# Mutating a nanobody against a Clostridium DUF3783 protein

The target was a DUF3783 domain-containing protein from Clostridium: MAINYQCILAYGLTQEELDKIQKRRLKVKEVTNENASMRIVDILCEESKENTYAELPVNEKALIFNGYNDKELRNAIKFIRTFIEGGVLAVVTEQSSKWTFKDLMEHLIEEREWYKAKGQLK

The starting binder was this nanobody, numbered sequentially along its chain: QLQLVESGGGLVQAGGSLRLSCTASGSAFLMGWFRQGPGKEREFVAYITSTSGSTYYADSVKGRFTISRDNAKNTLYLQMNSLKSEDTAVYYCAAFSLNVDLENVWGKGTRVTVSS

A model of the two together, with the target as the first chain:
Amino acid sequence: MAINYQCILAYGLTQEELDKIQKRRLKVKEVTNENASMRIVDILCEESKENTYAELPVNEKALIFNGYNDKELRNAIKFIRTFIEGGVLAVVTEQSSKWTFKDLMEHLIEEREWYKAKGQLK
Amino acid sequence: QLQLVESGGGLVQAGGSLRLSCTASGSAFLMGWFRQGPGKEREFVAYITSTSGSTYYADSVKGRFTISRDNAKNTLYLQMNSLKSEDTAVYYCAAFSLNVDLENVWGKGTRVTVSS
């Protein structure tokens, strides 16, 4: 399912980091423990849901891009990486939009750590 | 450098079956199959995780295709049953990632043609 607008779902950013992204006129929707168990599609559609709380990993950052084409995505990532290191970055796909934010973030972290353990991540 | 080599493509009648294989020179967290039909963009078919073995399928192939792997042989399989003409495509083995910081690795592809 494609969601028809650009935004970045962001977890774990400092206010300074959020301000930099917004100053570049990139829309950000912040995810916290309060809505971490919502499905990505429901967060993007701003649906009101019950039981949305989940604990997300501390000291981790996530940025999940919706509605960016390839060129826009490369430019946004290049900009973001000038002031944010680490974390996990992904795009919303039809499959991933059905995952909860927590499940997607845990998957992304597991993948990153798997490659780190194999010495293949740069 | 990870290398992926597909085999098993060919000509098959509609309703038939075909099994694709992909031999990898190493392992990856996600491995899967994509396909590109005539005049179309490359599309997702199925993937499988290296840790839990969880599988995911495109809606167009659910119930007809089965992805599996043999860790001892570093080989990924796609069993394709009840084939339709719309399944005609070049099928690519891939080691890919949901993380945009990681690059995808593609095989050269194997052609599947489904005749009616």

Every structure described here is a computer model of the two proteins together, and every binding outcome was predicted from such models rather than measured.

1. The binder mutation A28L was predicted to weaken binding greatly. A28 had only grazed the target's W114 and Y115, and with leucine there, the nanobody could not be placed on the target with confidence. The larger side chain may have lacked room beside the aromatic rings. The starting design remained the parent, the best sequence so far and the basis for the next mutant.

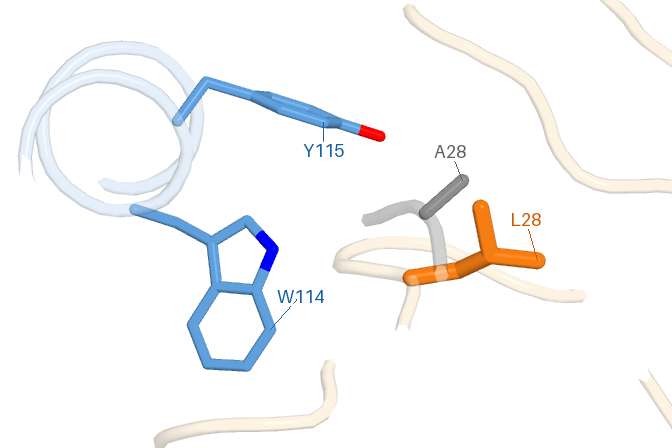
A28L beside target W114 and Y115, with the old side chain in gray, the new one in orange and target residues in blue. Only one of the repeated predictions is pictured each time, with dashes for its possible hydrogen bonds; the text counts only contacts that most of the models share.

2. With L30H, predicted affinity increased. Leucine had simply rested against the target's H107, whereas histidine packed against and hydrogen bonded to both H107 and E111. The backbones of binder L98 and N99 also gained hydrogen bonds to E111. A ring with polar nitrogens probably suited this polar face of the target helix better than a hydrocarbon did. This mutant became the parent.

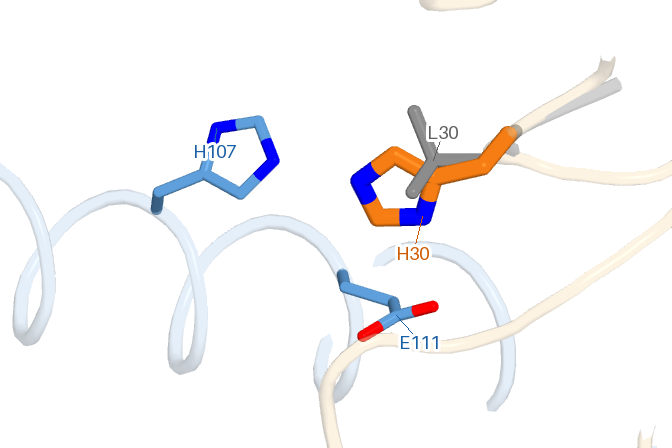
L30H with target residues H107 and E111.

3. V100G was computed to be highly unfavorable. Valine had nestled against the target's I77, L89 and A90 while its backbone hydrogen bonded to that of L89, in a strand. Glycine kept the backbone bond but lost the packing, which suggests that covering this hydrophobic patch mattered. Glycine may also have loosened the binder's loop. The parent kept V100.

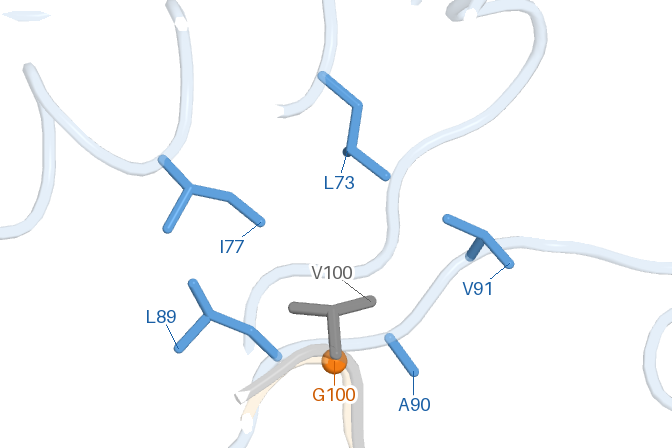
V100G among target L73, I77, L89, A90 and V91.

4. The T51R mutant was expected to be a weaker binder and was set aside. Arginine replaced threonine's hydrogen bond to target E110 with packing and a salt bridge, an attractive trade on its own. However, binder H30 lost its hold on target E111, binder S50 left target W114, and binder K62 came near the like charge of target K98. Fitting in the long side chain apparently cost more than the salt bridge returned.

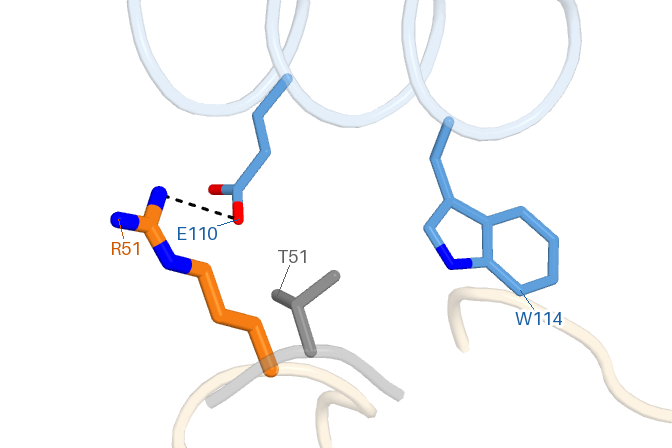
T51R near target E110 and W114.

5. Together, Y47L and N99H were predicted to impair binding severely. In the parent, Y47 had brushed the target's W99, while N99 had packed against target L108 and hydrogen bonded to its backbone and to E111. The mutant gave no reliable model of the complex, so there were no new contacts to interpret, and the blame could not be assigned to either mutation. Both were dropped.

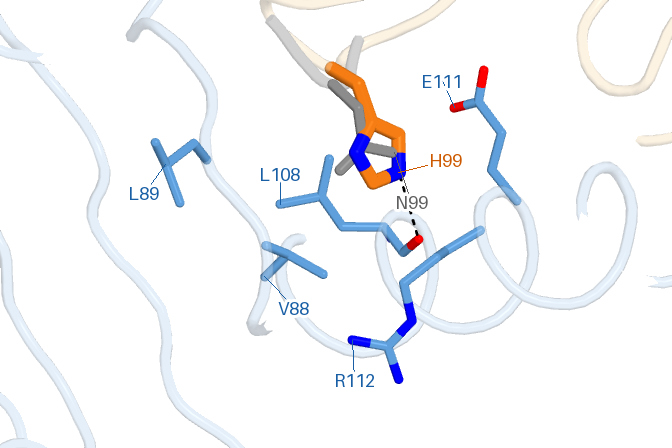
N99H with target V88, L89, L108, E111 and R112.

6. Predicted affinity decreased with N99D, and the parent stayed as it was. Aspartate lost asparagine's hydrogen bonds to target L108 and E111, and binder L102 slipped off target E111 and L121. Although similar in shape to asparagine, aspartate lacks the amide that donates hydrogen bonds, and its negative charge was probably unwelcome beside E111.

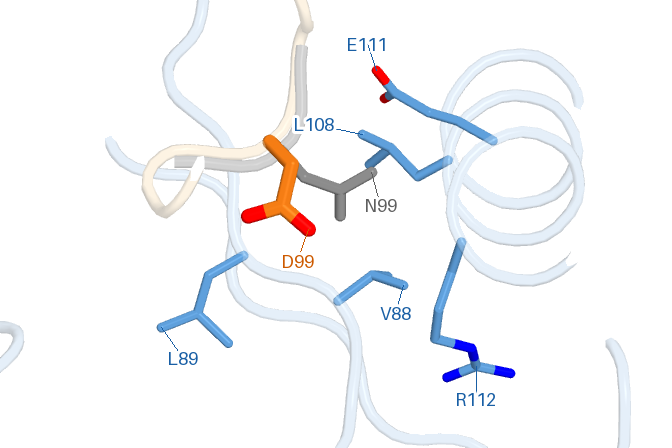
N99D with target V88, L89, L108, E111 and R112.

7. D101E was predicted to strengthen binding. Both acids formed a salt bridge with the target's R81, but glutamate also lay against target I77 and L89, and the neighboring binder residue V100 gained contact with target V91. The extra methylene group seems to have let the side chain reach hydrophobic surface while keeping its charge paired. E101 joined H30 in the parent.

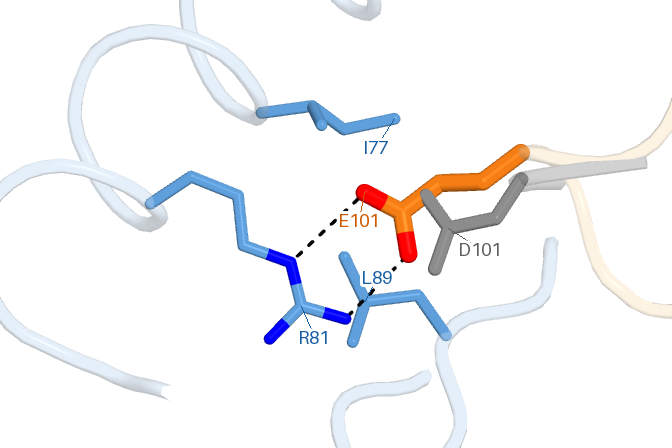
D101E beside target I77, R81 and L89.

8. The pair T49I and N99L was computed to be favorable, and both were carried forward. Isoleucine packed against target H107, which threonine had hardly reached, and binder H30 regained the packing on that ring it had lost with D101E. N99, by then making only a backbone hydrogen bond to target E111, gave way to a leucine tucked among target V88, L108, E111 and R112. Even charged residues offer carbon stems for such packing. Both mutations added nonpolar contact, and their contributions could not be separated.

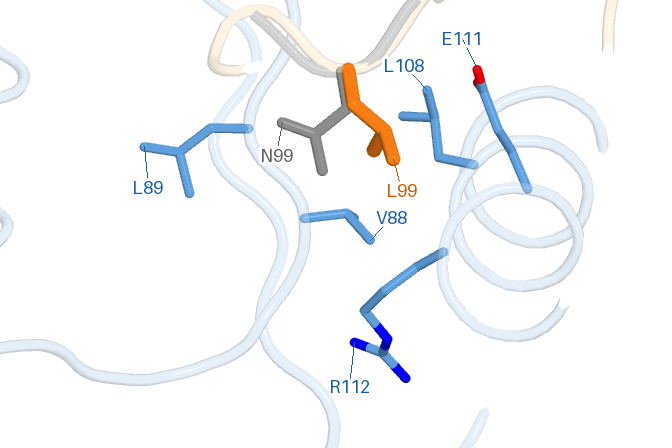
N99L among target V88, L89, L108, E111 and R112.

9. Combining T51N with S97K left predicted affinity about the same. Position 51 gave up its hydrogen bond to target E110 and its contact with W114. Lysine exchanged serine's hydrogen bond to target E111 for packing on Y115, while the backbone of binder L99 picked up a bond to E111. Either the lost bonds mattered little or the gains offset them. Neither mutation was kept.

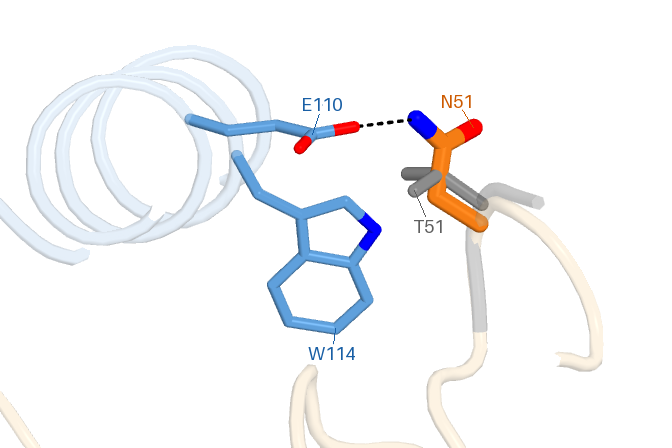
T51N near target E110 and W114.

10. S52D with L99S was predicted to weaken binding, so the parent stood. Position 52 made no lasting contact with the target as either residue. Serine at 99 was too small to reproduce leucine's packing against target V88, L108, E111 and R112, and binder E101 also drew away from target I77. The contacts point to L99S as the likelier cause, though it was not tested alone.

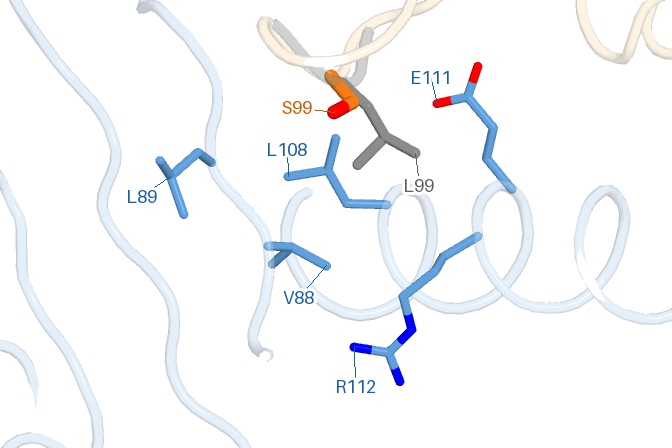
L99S with target V88, L89, L108, E111 and R112.

11. The mutant carrying V100W and E101D was expected to be a weaker binder and was discarded. Tryptophan preserved the backbone bond to target L89 and reached R74, but lost valine's contacts with A90 and V91. Aspartate neither packed against target I77 nor paired with R81. Since D101 had made that salt bridge earlier, the bulky tryptophan may have shifted the loop, although undoing the favorable D101E could itself account for the decline.

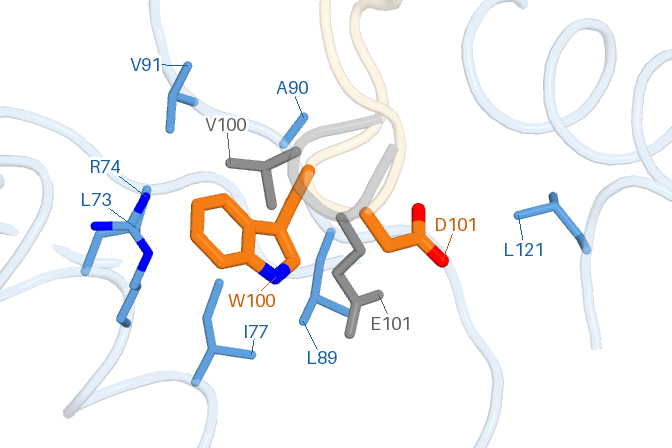
V100W and E101D with target residues including R74, I77, L89, A90 and V91.

12. With F29R and L99M, predicted affinity decreased sharply. Phenylalanine had spanned target H107, E110, E111, W114 and Y115. Arginine formed a salt bridge with E110 but let go of H107 and Y115, and binder H30 and I49 lost H107 as well. Methionine retained target E111 and R112 but not V88 or L108. Losing the aromatic ring plausibly unsettled its neighbors, though methionine may have contributed. The parent was retained.

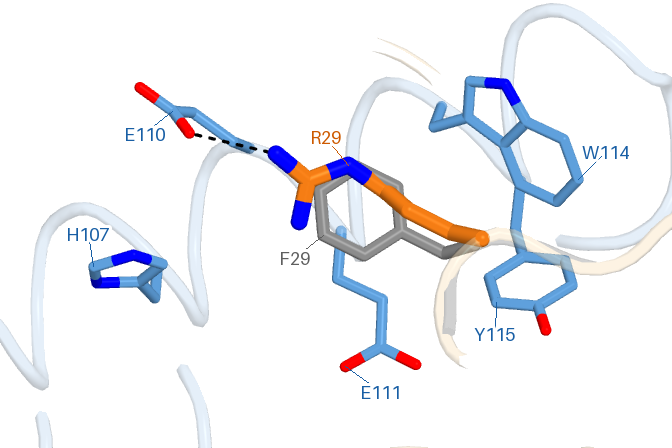
F29R against target H107, E110, E111, W114 and Y115.

13. T51S was computed to be roughly neutral. Serine preserved the hydroxyl group and its hydrogen bond to target E110, but without threonine's methyl group it no longer leaned on W114. Binder S50 moved against that ring as binder S27 left it, and binder H30 lost its hydrogen bond to target E111. These shifts appeared to have little net effect, and T51 stayed.

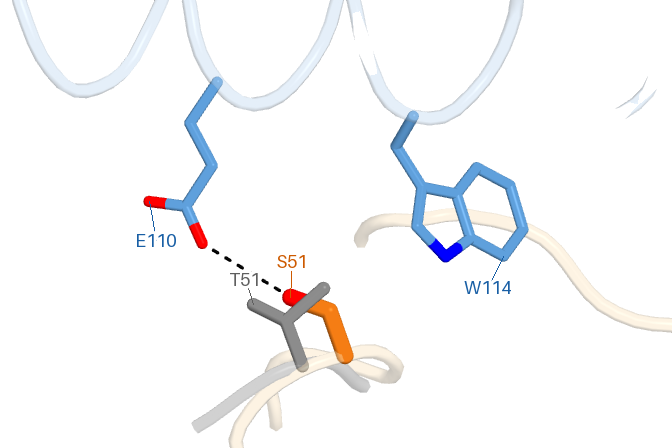
T51S beside target E110 and W114.

14. S50T and T51S together made no appreciable difference to predicted binding, and neither was adopted. Position 50 only skimmed target W114 before and after. This time S51 lost both the hydrogen bond to target E110 and the packing on W114, with nothing gained elsewhere, further evidence that these contacts were dispensable.

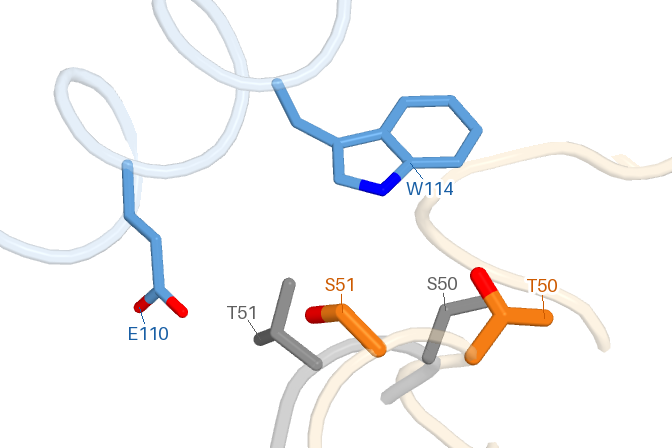
S50T and T51S near target E110 and W114.

15. S97P was predicted to impair binding heavily and was rejected. Proline removed the hydrogen bond to target E111, but so had lysine in mutant 9, with no overall penalty. Here, binder H30 and I49 also came away from target H107, while binder L98 settled against target W99 and L108. Proline restricts the backbone and has no amide hydrogen, so it probably distorted the base of its loop and the surface around it.

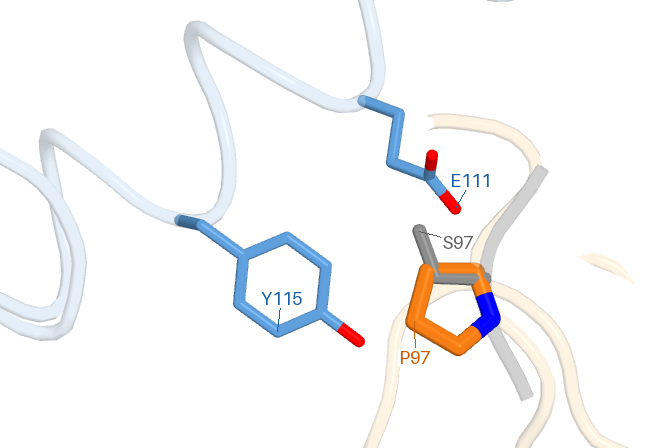
S97P with target E111 and Y115.

16. The S27T and L99I mutant was expected to bind about as well as the parent, which was kept. Threonine sat more loosely against target W114 than serine had. Isoleucine held on to target E111 and R112 but not V88 or L108, while binder E101 regained contact with target L89. Set beside mutant 10, this suggests that a sizable nonpolar side chain at 99 mattered more than leucine's exact fit.

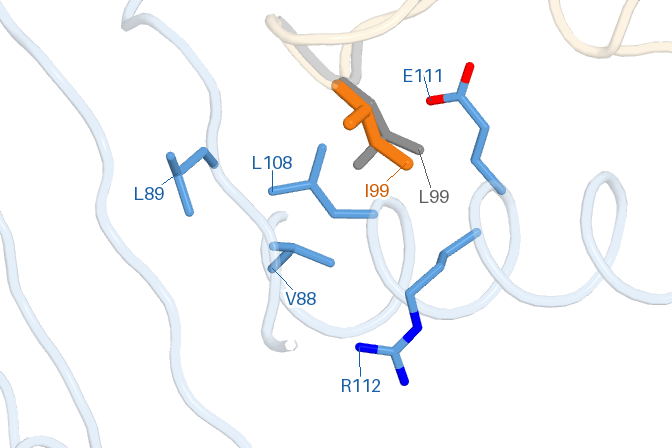
L99I among target V88, L89, L108, E111 and R112.

17. Predicted affinity was essentially unchanged by S27Y. Serine had packed against target W114, whereas the much larger tyrosine made only glancing contact with it. Position 27 probably lay at the rim of the interface, where a ring could be accommodated without adding anything. The parent kept serine.

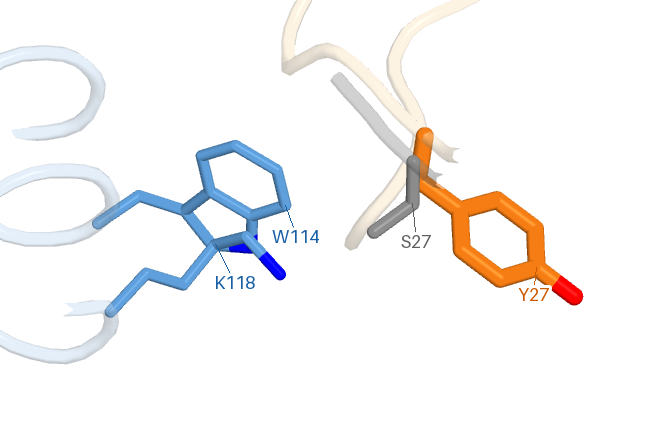
S27Y near target W114 and K118.

18. L98V was computed to be unfavorable and was not retained. Both residues hydrogen bonded to target E111 through the binder's backbone, and valine even added packing against target L108, so the contacts did not explain the result. One possibility is that valine, which branches close to the backbone, suited the loop's shape less well.

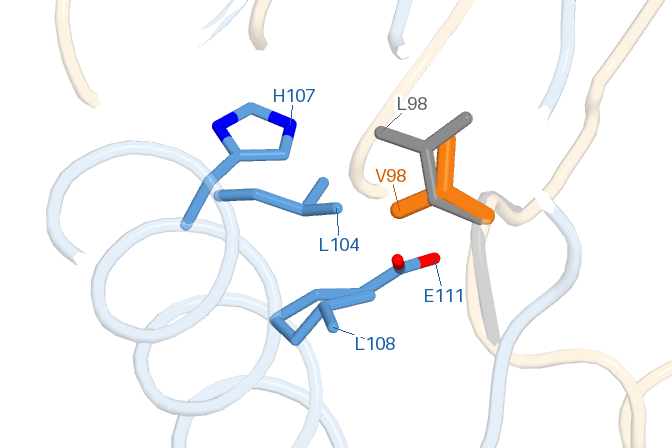
L98V with target L104, H107, L108 and E111.

19. F29L was predicted to weaken binding markedly, and F29 stayed. Leucine still touched target E111 and W114, but lost phenylalanine's packing on H107, E110 and Y115, along with the backbone hydrogen bond to Y115. Binder T51 also parted from target W114. Hydrophobic character alone was apparently insufficient here, and the broad, flat ring seemed necessary to span successive turns of the helix.

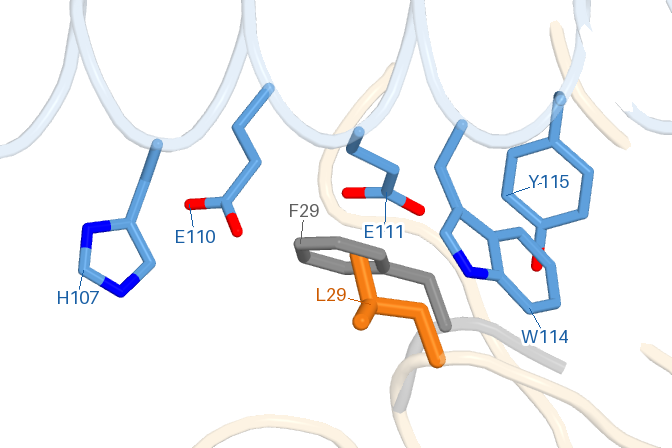
F29L against target H107, E110, E111, W114 and Y115.

The best design overall was mutant 8, which carried L30H, T49I, N99L and D101E. Its interface was modeled with confidence, and it was expected to be a much stronger binder than the starting nanobody.

Its sequence was: QLQLVESGGGLVQAGGSLRLSCTASGSAFHMGWFRQGPGKEREFVAYIISTSGSTYYADSVKGRFTISRDNAKNTLYLQMNSLKSEDTAVYYCAAFSLLVELENVWGKGTRVTVSS

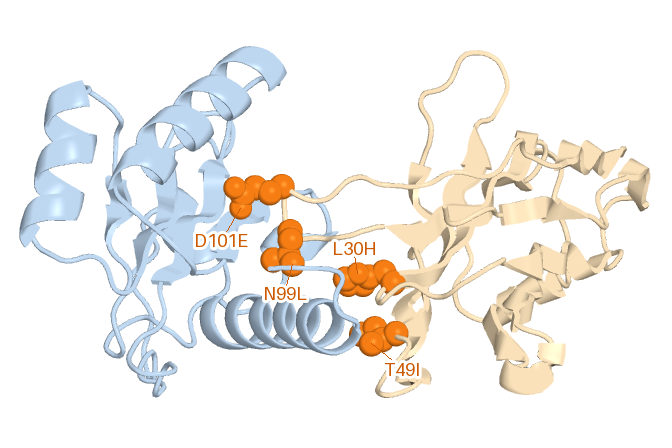
The whole final complex, with the target in pale blue, the binder in pale orange and the side chains that differ from the start as orange spheres.

The predictions favored a binder that gripped two adjoining surfaces of this target. Along the target helix from H107 to Y115, they favored an aromatic phenylalanine at binder position 29 and a histidine at 30 able to hydrogen bond to H107 and E111. Nonpolar residues at binder positions 49 and 99 helped as a pair, with I49 against target H107 and leucine, or apparently isoleucine, at 99 against target E111 and R112. On the hydrophobic patch around target I77 and the V88 to V91 strand, they favored a compact valine at binder position 100, its backbone paired with target L89. Beside it, a glutamate at 101 was long enough to pack on target I77 while forming a salt bridge with R81.

Binder positions 27, 50 and 51 tolerated modest changes without predicted gain. The models argued against leucine at 28 or 29, arginine at 51, proline at 97, valine in place of L98, aspartate and probably serine at 99, and glycine and possibly tryptophan at 100. They also gave no support to chasing target E110 with arginine: both mutants that formed that salt bridge lost neighboring contacts and were predicted to bind more weakly.